The target was the alginate lyase 2 domain-containing protein from the ciliate *Halteria grandinella*; enzymes of this family break down the polysaccharide alginate. The binder was a minibinder of 88 residues. Structures and outcomes alike were computed: each label rests on how a structure prediction model judged the interface, not on an assay.

Target sequence: MKSTALLLLSLVGLATASEHHHAHHFLVNNVGSSPTDGFSRVSFDAQRDGHVQVPCNADPATHYHFYGQYHSFTVHDDELGWNCKDPHGTHPRSEMSLISKKFMGGKNQFQAWLTVPQGTYGVNLMQVFGGDQHNTAFMLHIYKEDGGSLWRYHHDKIKGGMWDKEFKLNVIHDSESEKVSVYIDDEYHGTYDTNGRSKLGYYYFKTGVYMQTEQSHTMKVKVRDITLWKKQ

Starting design: MSKEERKKRQKEAIEDALDAINSLEGIIENAMEQEEYLGALSDKEVKFIPKEARKPLRKVYKAIEKNKDLDEEAKEKLKKKVRYLLEG

Co-folded model of the target and the binder:
């Protein structure tokens, strides 16, 4: 009887191991839990709450449109800055400012899906505005090496091979630690120090194309399903 | 100094220059956004902030020119970015 009970426990153990082997693939897929786990959705609508910045005196319709879920941003390297009061005060952009949803504490998360066409480089795609030295806590740039590579500014390479494929981006700003965490397609891709606590007393997100350096003449990105998330 | 060490020093020098430029451009950008979207600044303040940034931008320009870790191609690209902000 004890030998039979031991065999039954061994068979249960084998079945559990077999379920664990099949669940191995399932658990691997489930280990990459969503970066939004534990966050609450912020009331936000990009058409209502977003402020799109295009070159001064440019026709907005040639630089930005929203169609079929996609925000399409375009700018050229020979255009003006966005503010007509000082058109050279900043470099050219087609960029949505989310300053209407500025934040001051806790953890705040930007989520969207981005597609950058081959031939777009030297440009900022997303930023966390608010910081000590740079007035930004984080910038996500794309450069031409390695088939379109994502970088924190031009300092830290995050991921190559990004042209022409849609990727999910999650960026979390943690006000307590002053760090930014980056997820691409729900995979963790690093945590970075910010540039110090915001001198503004607040932070906000921006997304689109904002000319940096080593840039292509034309800079484009498509962005869909922009959502904002908060955790205390 | 090895070729790889010289490339690393140039990369760091380029990064430092871009950080300085981005910081000054960001001050101007935030002033414009505060005025445009929050109504937080007067017209006088909006005009003063870009003018106030010109002296630090000229210092950054001179630091780029004097930086021995930058080759002439890198210097010219960085100086072009600063010149845009100074005068257009």

The starting design was modelled as a bundle of three helices. Helix 1 supplied most of the contacts, lying across target strands that carry Gln53, Arg93, Phe129 and Lys206, and reaching the loop around Trp82 and Lys85. Several of its residues were acidic: Glu29 and Glu33 paired with Lys206, and Glu35 with Lys85. The end of helix 3 sat against the target loop from Glu79 to Pro92, while helix 2 touched the target only lightly. Each round below changed one or two binder residues in the best design so far, and only edits that improved on it were carried forward.

## Round 1: Y84F

The edit Y84F lay near the end of helix 3. Compared with the starting design, it was predicted to enhance affinity for the target, so it was carried forward. Tyr84 had hydrogen-bonded through its side chain to the backbone of the target's Glu79 and Gly81, while packing on His88, His91 and Pro92. Phe84 gave up those hydrogen bonds, kept the packing and added Leu80. A plausible reading is that the aromatic ring mattered more here than the hydroxyl.

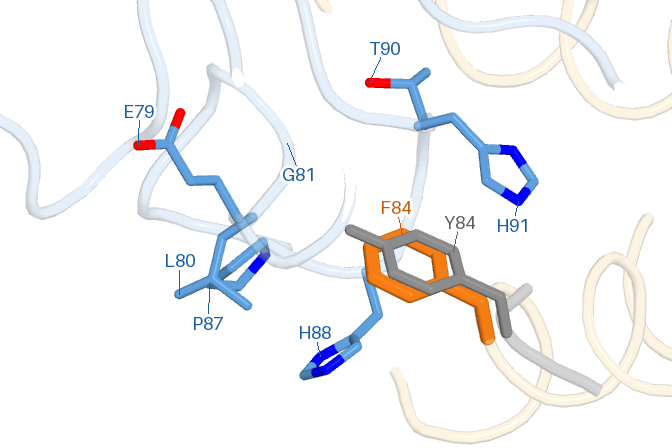
Close-up of Y84F, with the old side chain in gray, the new one in orange and target residues, including Leu80, His88 and His91, in blue. Each close-up shows one of several predicted models, with close polar atoms joined by dashes; some don't hold up in repeat predictions, and the text doesn't count them.

## Round 2: D19S + E35A

Both edits, D19S and E35A, fell on helix 1. For this variant, predicted target affinity versus the best design so far was much lower, and neither edit was kept. Asp19 had hydrogen-bonded to the target's His155, and Glu35 had formed a salt bridge with Lys85. The model found no dependable placement for the edited binder. The pair removed two negative charges, which probably hurt beside a lysine and a histidine, but the round could not say which edit did more.

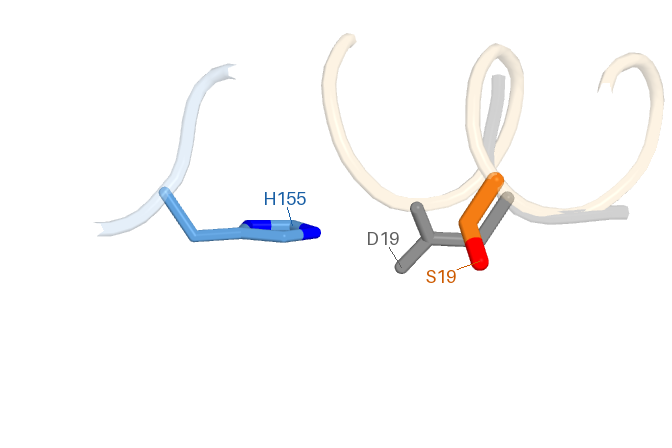
Close-up of D19S, laid onto the earlier design's pose, beside the target's His155.

## Round 3: L38W + L85H

L38W sat at the end of helix 1 and L85H near the end of helix 3. The double mutant was classed as affinity-reducing by prediction, and the best design so far stayed as it was. Trp38 still packed on the target's Ile99 and Lys102, and gained a hydrogen bond to Tyr202. His85 kept its packing on His91 and hydrogen-bonded to the backbone of His88 and Gly89, but lost the packing of Leu85 on Thr90. The new hydrogen bonds did not bring a gain, and the contacts do not clearly explain why.

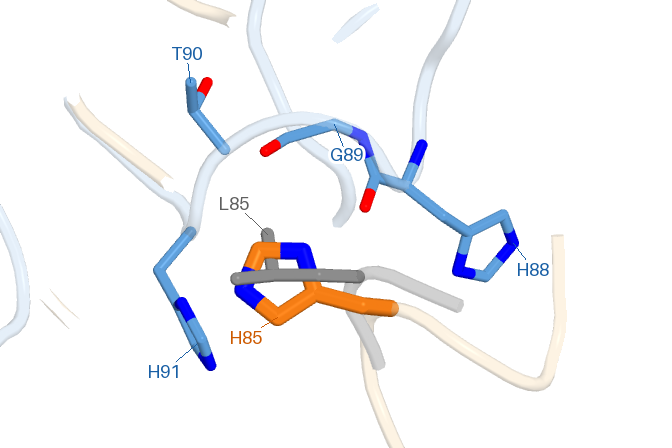
Close-up of L85H, with the target's His88, Gly89, Thr90 and His91.

## Round 4: E25V

E25V was an edit in the middle of helix 1. Against the target, the E25V form was predicted to perform far worse than the best design so far, and it was dropped. Glu25 had hydrogen-bonded to the side chains of the target's His91 and Tyr210 and to the backbone of His91, and had packed on Thr90. With Val25, no trustworthy binding arrangement was predicted. Valine has no polar group in its side chain to replace those hydrogen bonds, which probably accounts for much of the loss.

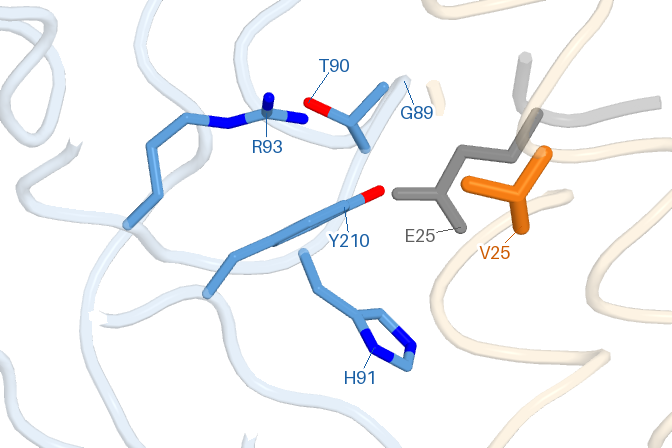
Close-up of E25V, with the target's Thr90, His91, Arg93 and Tyr210.

## Round 5: E25M

E25M changed the same helix 1 position, this time to a longer side chain. As for E25M, the binder ended up with far weaker predicted binding, and Glu25 was retained. The same hydrogen bonds to the target's His91 and Tyr210 were at stake, and again the modelled interface could not be placed with confidence. Methionine is closer to glutamate in length than valine is, so the shared problem was more likely the missing polarity and charge than size.

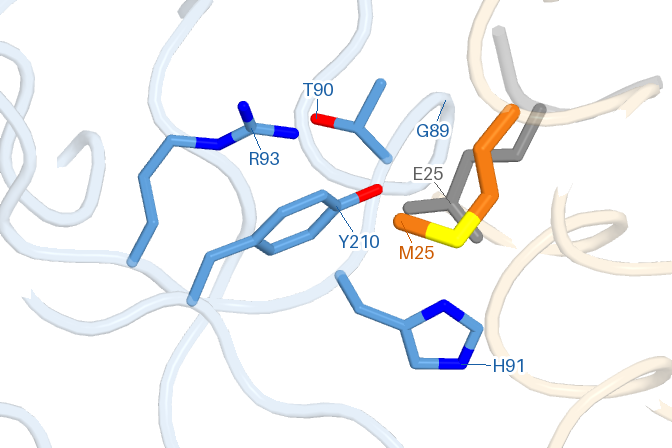
Close-up of E25M, laid onto the earlier design's pose, with the target's Thr90, His91 and Tyr210.

## Round 6: Y37T

Y37T was an edit towards the end of helix 1. Note on Y37T: predicted binding went down, and Tyr37 stayed in the design. Tyr37 had packed on the target's His51, Trp82 and Ile99; Thr37 reached only Ile99. The smaller side chain has no aromatic ring to spread over its neighbors, a likely reason for the drop. Small shifts nearby also cost Leu38 its packing on Lys102.

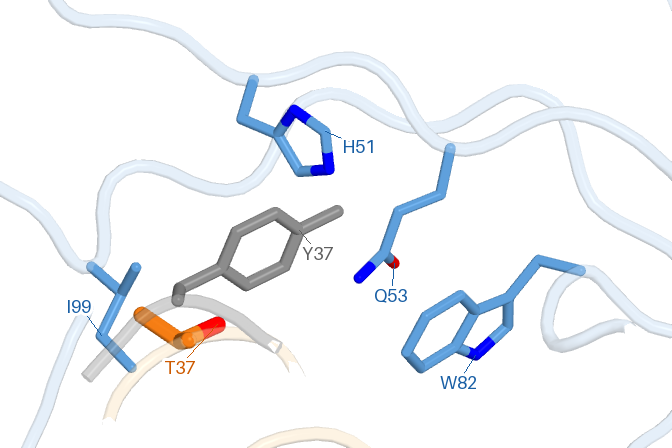
Close-up of Y37T, with the target's His51, Gln53, Trp82 and Ile99.

## Round 7: E15Q

E15Q was an edit near the start of the target-facing stretch of helix 1. Compared with the best design so far, it was predicted to preserve affinity for the target, and without a gain it was not carried forward. Glu15 had hydrogen-bonded to and packed on the target's His155. Gln15 did both as well, and added a hydrogen bond to the backbone of His154. Neutral glutamine thus seemed able to do the work of glutamate here, suggesting that the charge was not essential.

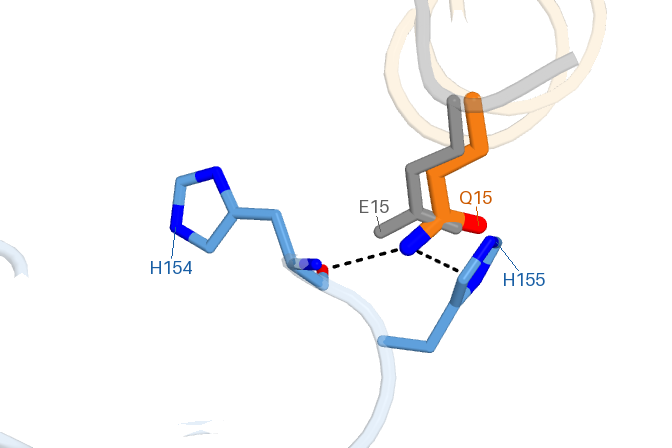
Close-up of E15Q, with the target's His154 and His155.

## Round 8: K81L + L85D

Both edits, K81L and L85D, were on helix 3. For the pair, predicted target affinity versus the best design so far was much lower, and both were discarded. The Lys81 side chain had hydrogen-bonded to the backbone of the target's Gln212, and Leu85 had packed on Thr90 and His91. No reliable pose emerged for the variant. Leucine cannot make the lysine's hydrogen bond, and aspartate put a charge where a greasy side chain had packed; either change could have contributed.

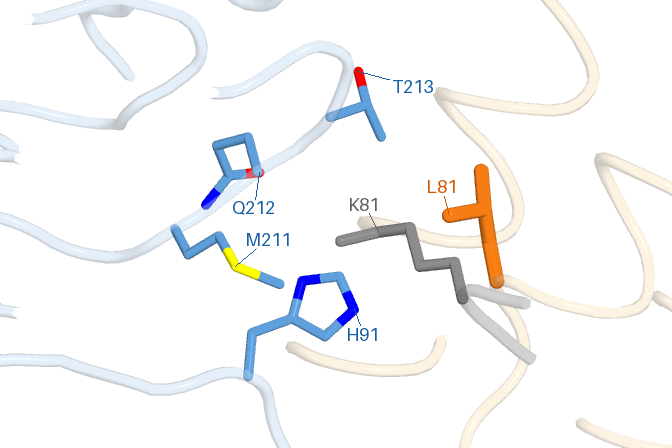
Close-up of K81L, with the target's His91, Gln212 and Thr213.

## Round 9: E15N + S23F

E15N and S23F both lay on helix 1, two turns apart. The double mutant was classed as affinity-enhancing by prediction, and both edits were carried forward together. Asn15 hydrogen-bonded to the target's His154 and still packed on His155. Ser23 had hydrogen-bonded to Asn135; Phe23 kept a hydrogen bond to that residue through its own backbone and also packed on it. The larger side chain at position 23 may have helped by covering more of the target, but the two edits were not separated.

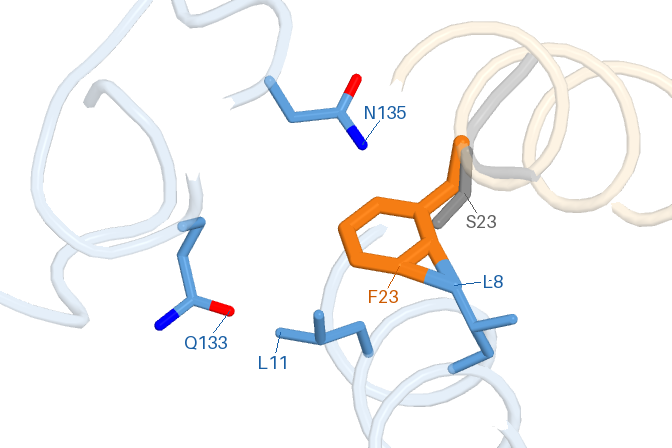
Close-up of S23F, with the old binder laid onto the new pose, near the target's Gln133 and Asn135.

## Round 10: D16K + N30L

D16K and N30L were both helix 1 edits. Against the target, the double mutant was predicted to perform far worse than the best design so far, and neither edit was kept. Asp16 had made no steady contact with the target, whereas Asn30 had packed on Phe129 and His134. The model had no confidence in where the variant would sit. D16K reversed a charge, but the contacts alone do not explain so large a loss.

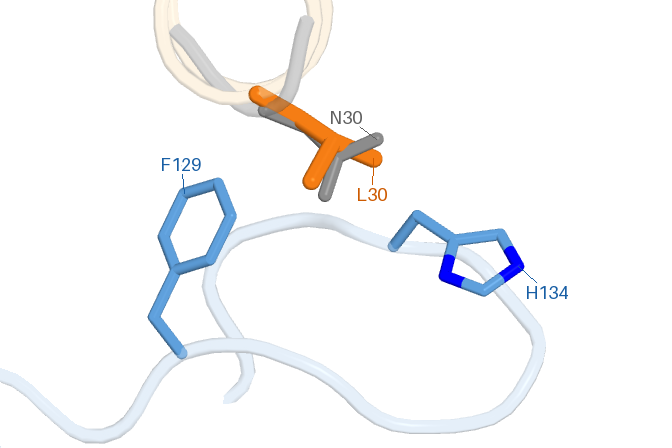
Close-up of N30L, laid onto the earlier design's pose, with the target's Phe129 and His134.

## Round 11: N30L

N30L was made here on its own. As for N30L, the binder ended up with predicted binding about as good as before, so Asn30 was left in place. Leu30 packed on the target's Phe129 and His134, just as Asn30 had. Contact size seemed to matter more than polarity at this spot. Set beside the previous round, the result pointed to D16K as the source of the large loss, at least when combined with N30L.

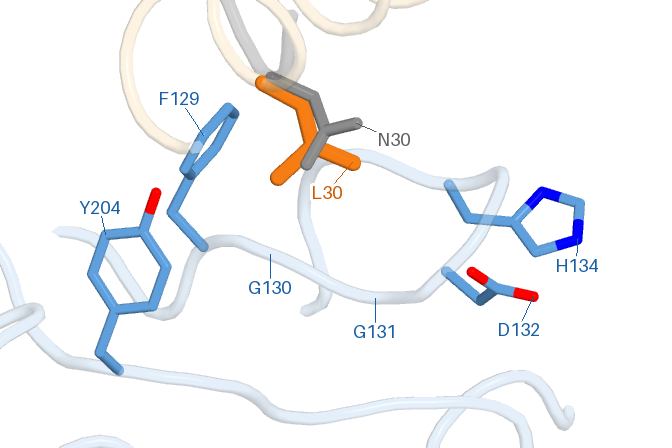
Close-up of N30L made alone, with the target's Phe129, His134 and Tyr204.

## Round 12: E52I

E52I was an edit on helix 2. Note on E52I: predicted binding stayed put, and the edit was not carried forward. Neither Glu52 nor Ile52 made a steady contact with the target, which fits the small effect. Nearby, Arg54 lost its salt bridge with the target's Asp86 while Pro50 gained packing on the same residue.

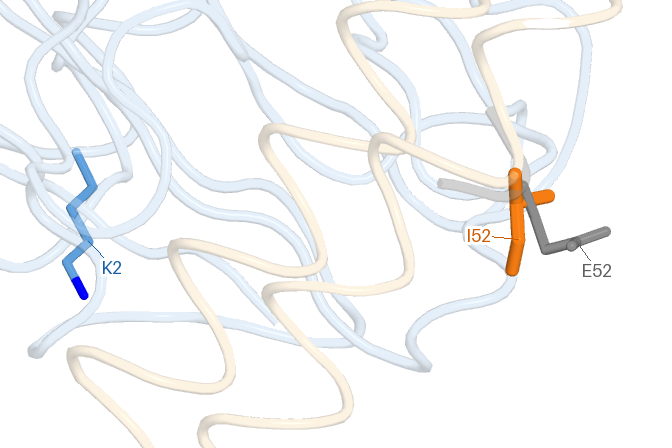
Close-up of E52I, with the target's Lys2.

## Round 13: E33Y + Q34V

E33Y and Q34V were neighboring edits on helix 1. Compared with the best design so far, the pair was predicted to reduce affinity for the target by a large margin, and both were rejected. Glu33 had hydrogen-bonded to the target's Gln53, Ser97 and Tyr204 and formed a salt bridge with Lys206. Tyr33 packed only on Ile99. Gln34 had made little contact with Tyr202, and Val34 made none that lasted. The loss of the negative charge facing Lys206 was the likelier cause, although the edits were not tested apart.

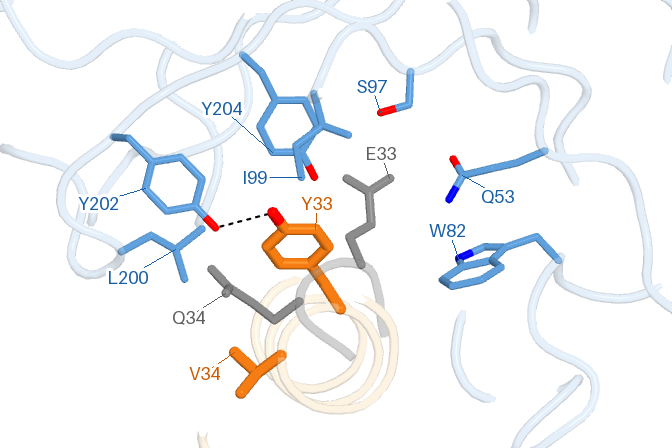
Close-up of E33Y and Q34V, with the target's Gln53, Ser97, Tyr202 and Tyr204.

## Round 14: N15S + F48W

N15S was on helix 1 and F48W on helix 2. For this pair, predicted target affinity versus the best design so far was similar, so neither was carried forward. Ser15 kept the hydrogen bond to the target's His154 but lost the packing on His155. Position 48 made no steady contact with the target before or after. A small polar side chain at position 15 appeared sufficient, although an offsetting effect from F48W cannot be excluded.

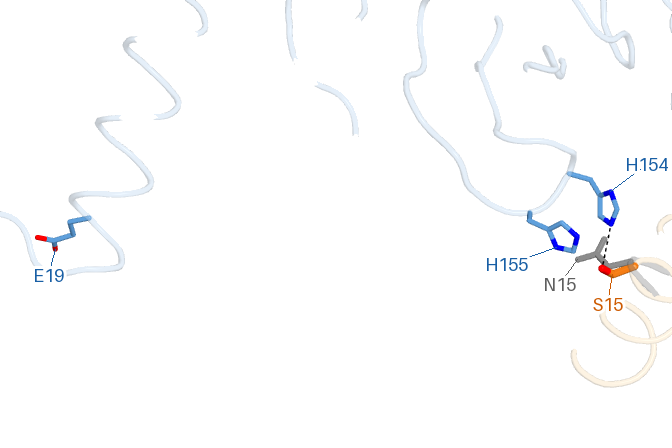
Close-up of N15S, with the target's His154 and His155.

## Round 15: F84H

F84H returned to the end of helix 3. The mutant was classed as affinity-neutral by prediction, and Phe84 remained. His84 still packed on the target's His88 and His91 and hydrogen-bonded to the backbone of Thr90, but no longer packed on Leu80 or Pro92. Histidine is also aromatic, so a ring was still available to pack, which may be why little changed.

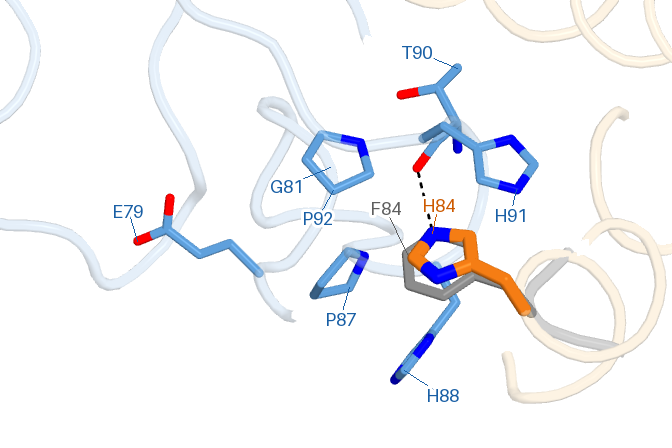
Close-up of F84H, with the target's His88, Thr90, His91 and Pro92.

## Round 16: N15H + F84Q

N15H, on helix 1, was paired with F84Q, on helix 3. Against the target, the double mutant was predicted to perform far worse than the best design so far, and both edits were dropped. Asn15 had contacted His154 and His155, and Phe84 had packed on Leu80, His88, His91 and Pro92. The modelled complex lost its well-defined pose. Glutamine has no ring to replace that of Phe84, and His15 placed a third histidine beside two on the target; the round did not separate these possible causes.

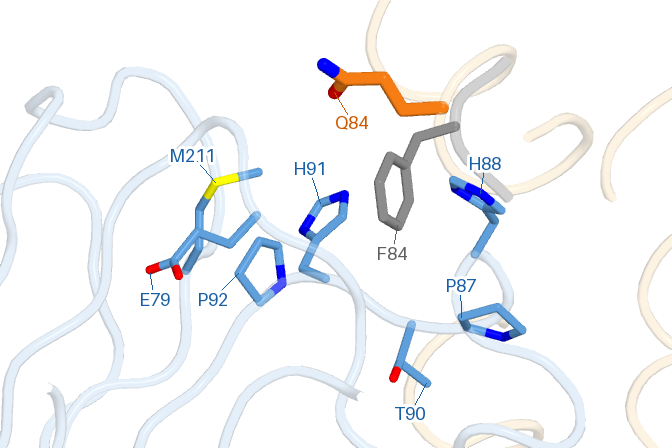
Close-up of F84Q, with the target's His88, Thr90, His91 and Pro92.

## Round 17: G26A

G26A was an edit in the middle of helix 1. As for G26A, the binder ended up with predicted binding about as good as before, and Gly26 was kept. Gly26 had only grazed the target; Ala26 packed on Phe129 and Asn135. The added methyl group was small, which may be why it was tolerated without a clear benefit.

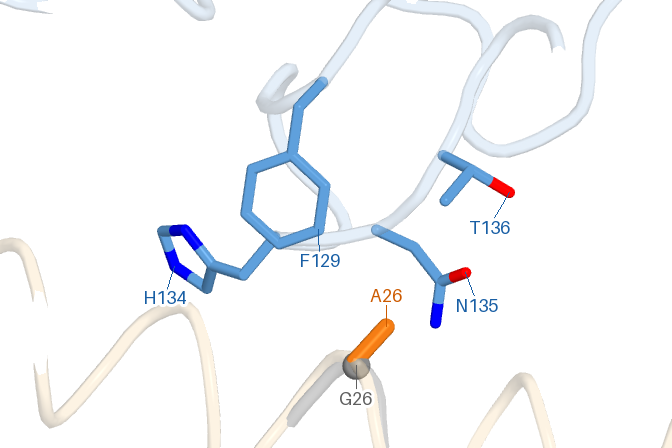
Close-up of G26A, with the target's Phe129, His134 and Asn135.

## Round 18: Y37R + L85R

Y37R, on helix 1, was combined with L85R, on helix 3. Note on the pair: predicted binding went down sharply, and neither edit was kept. Tyr37 had packed on the target's His51, Trp82 and Ile99 and hydrogen-bonded to Gln53, while Leu85 had packed on Thr90 and His91. No convincing pose was predicted for the variant. Two positive charges replaced an aromatic and a greasy side chain, a probable reason for the loss, though their shares remain unknown.

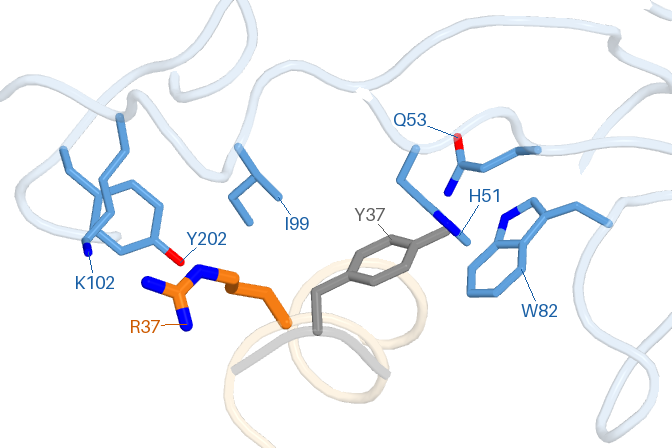
Close-up of Y37R, with the target's His51, Gln53, Trp82 and Ile99.

## The best design

The overall best was the design from round 9, carrying E15N, S23F and Y84F. It was predicted to bind better than the starting design.

Final design: MSKEERKKRQKEAINDALDAINFLEGIIENAMEQEEYLGALSDKEVKFIPKEARKPLRKVYKAIEKNKDLDEEAKEKLKKKVRFLLEG

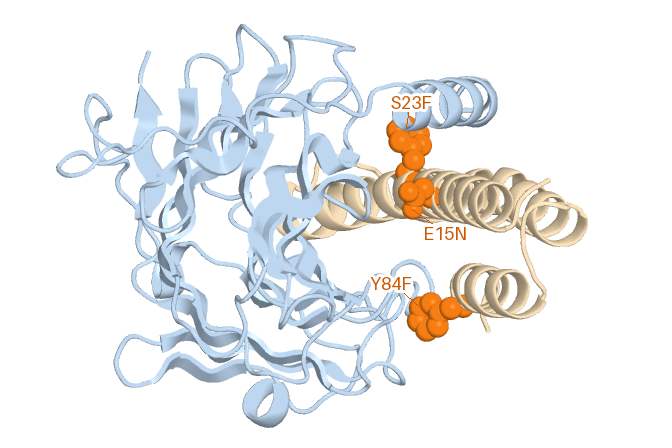
The whole final complex, with the target in pale blue, the binder in pale orange and the side chains that differ from the start as orange spheres.

## What this target wants from a binder

The predictions favored a helix 1 with acidic side chains at its center. Glu25 had the clearest support: valine and methionine, each tried alone, both brought large predicted losses where the glutamate had met the target's His91 and Tyr210. Glu33, facing Lys206, also appeared important, as did Asp19 and Glu35, but these were changed only alongside other edits.

Aromatic side chains were favored at two places. Tyr37 suited the surface formed by His51, Trp82 and Ile99, and shrinking it to threonine was predicted to cost affinity. At position 84, phenylalanine was favored over tyrosine and histidine was about as good as phenylalanine, while glutamine appeared only in a failed pair. Position 85 seemed best left as leucine against Thr90 and His91: every replacement came in a losing pair, so the evidence is suggestive. The same caution applies to Lys81.

Other positions were more forgiving. Position 15 accepted several polar side chains near His154 and His155, with histidine in doubt; position 30 accepted asparagine or leucine; and position 26 accepted glycine or alanine. Phe23 belonged to a winning pair, but its own share is unknown.

The predictions advise against removing the central glutamates, putting charge in place of the greasy contacts of helix 3, or assuming that a residue without contacts is free to change, as D16K warned.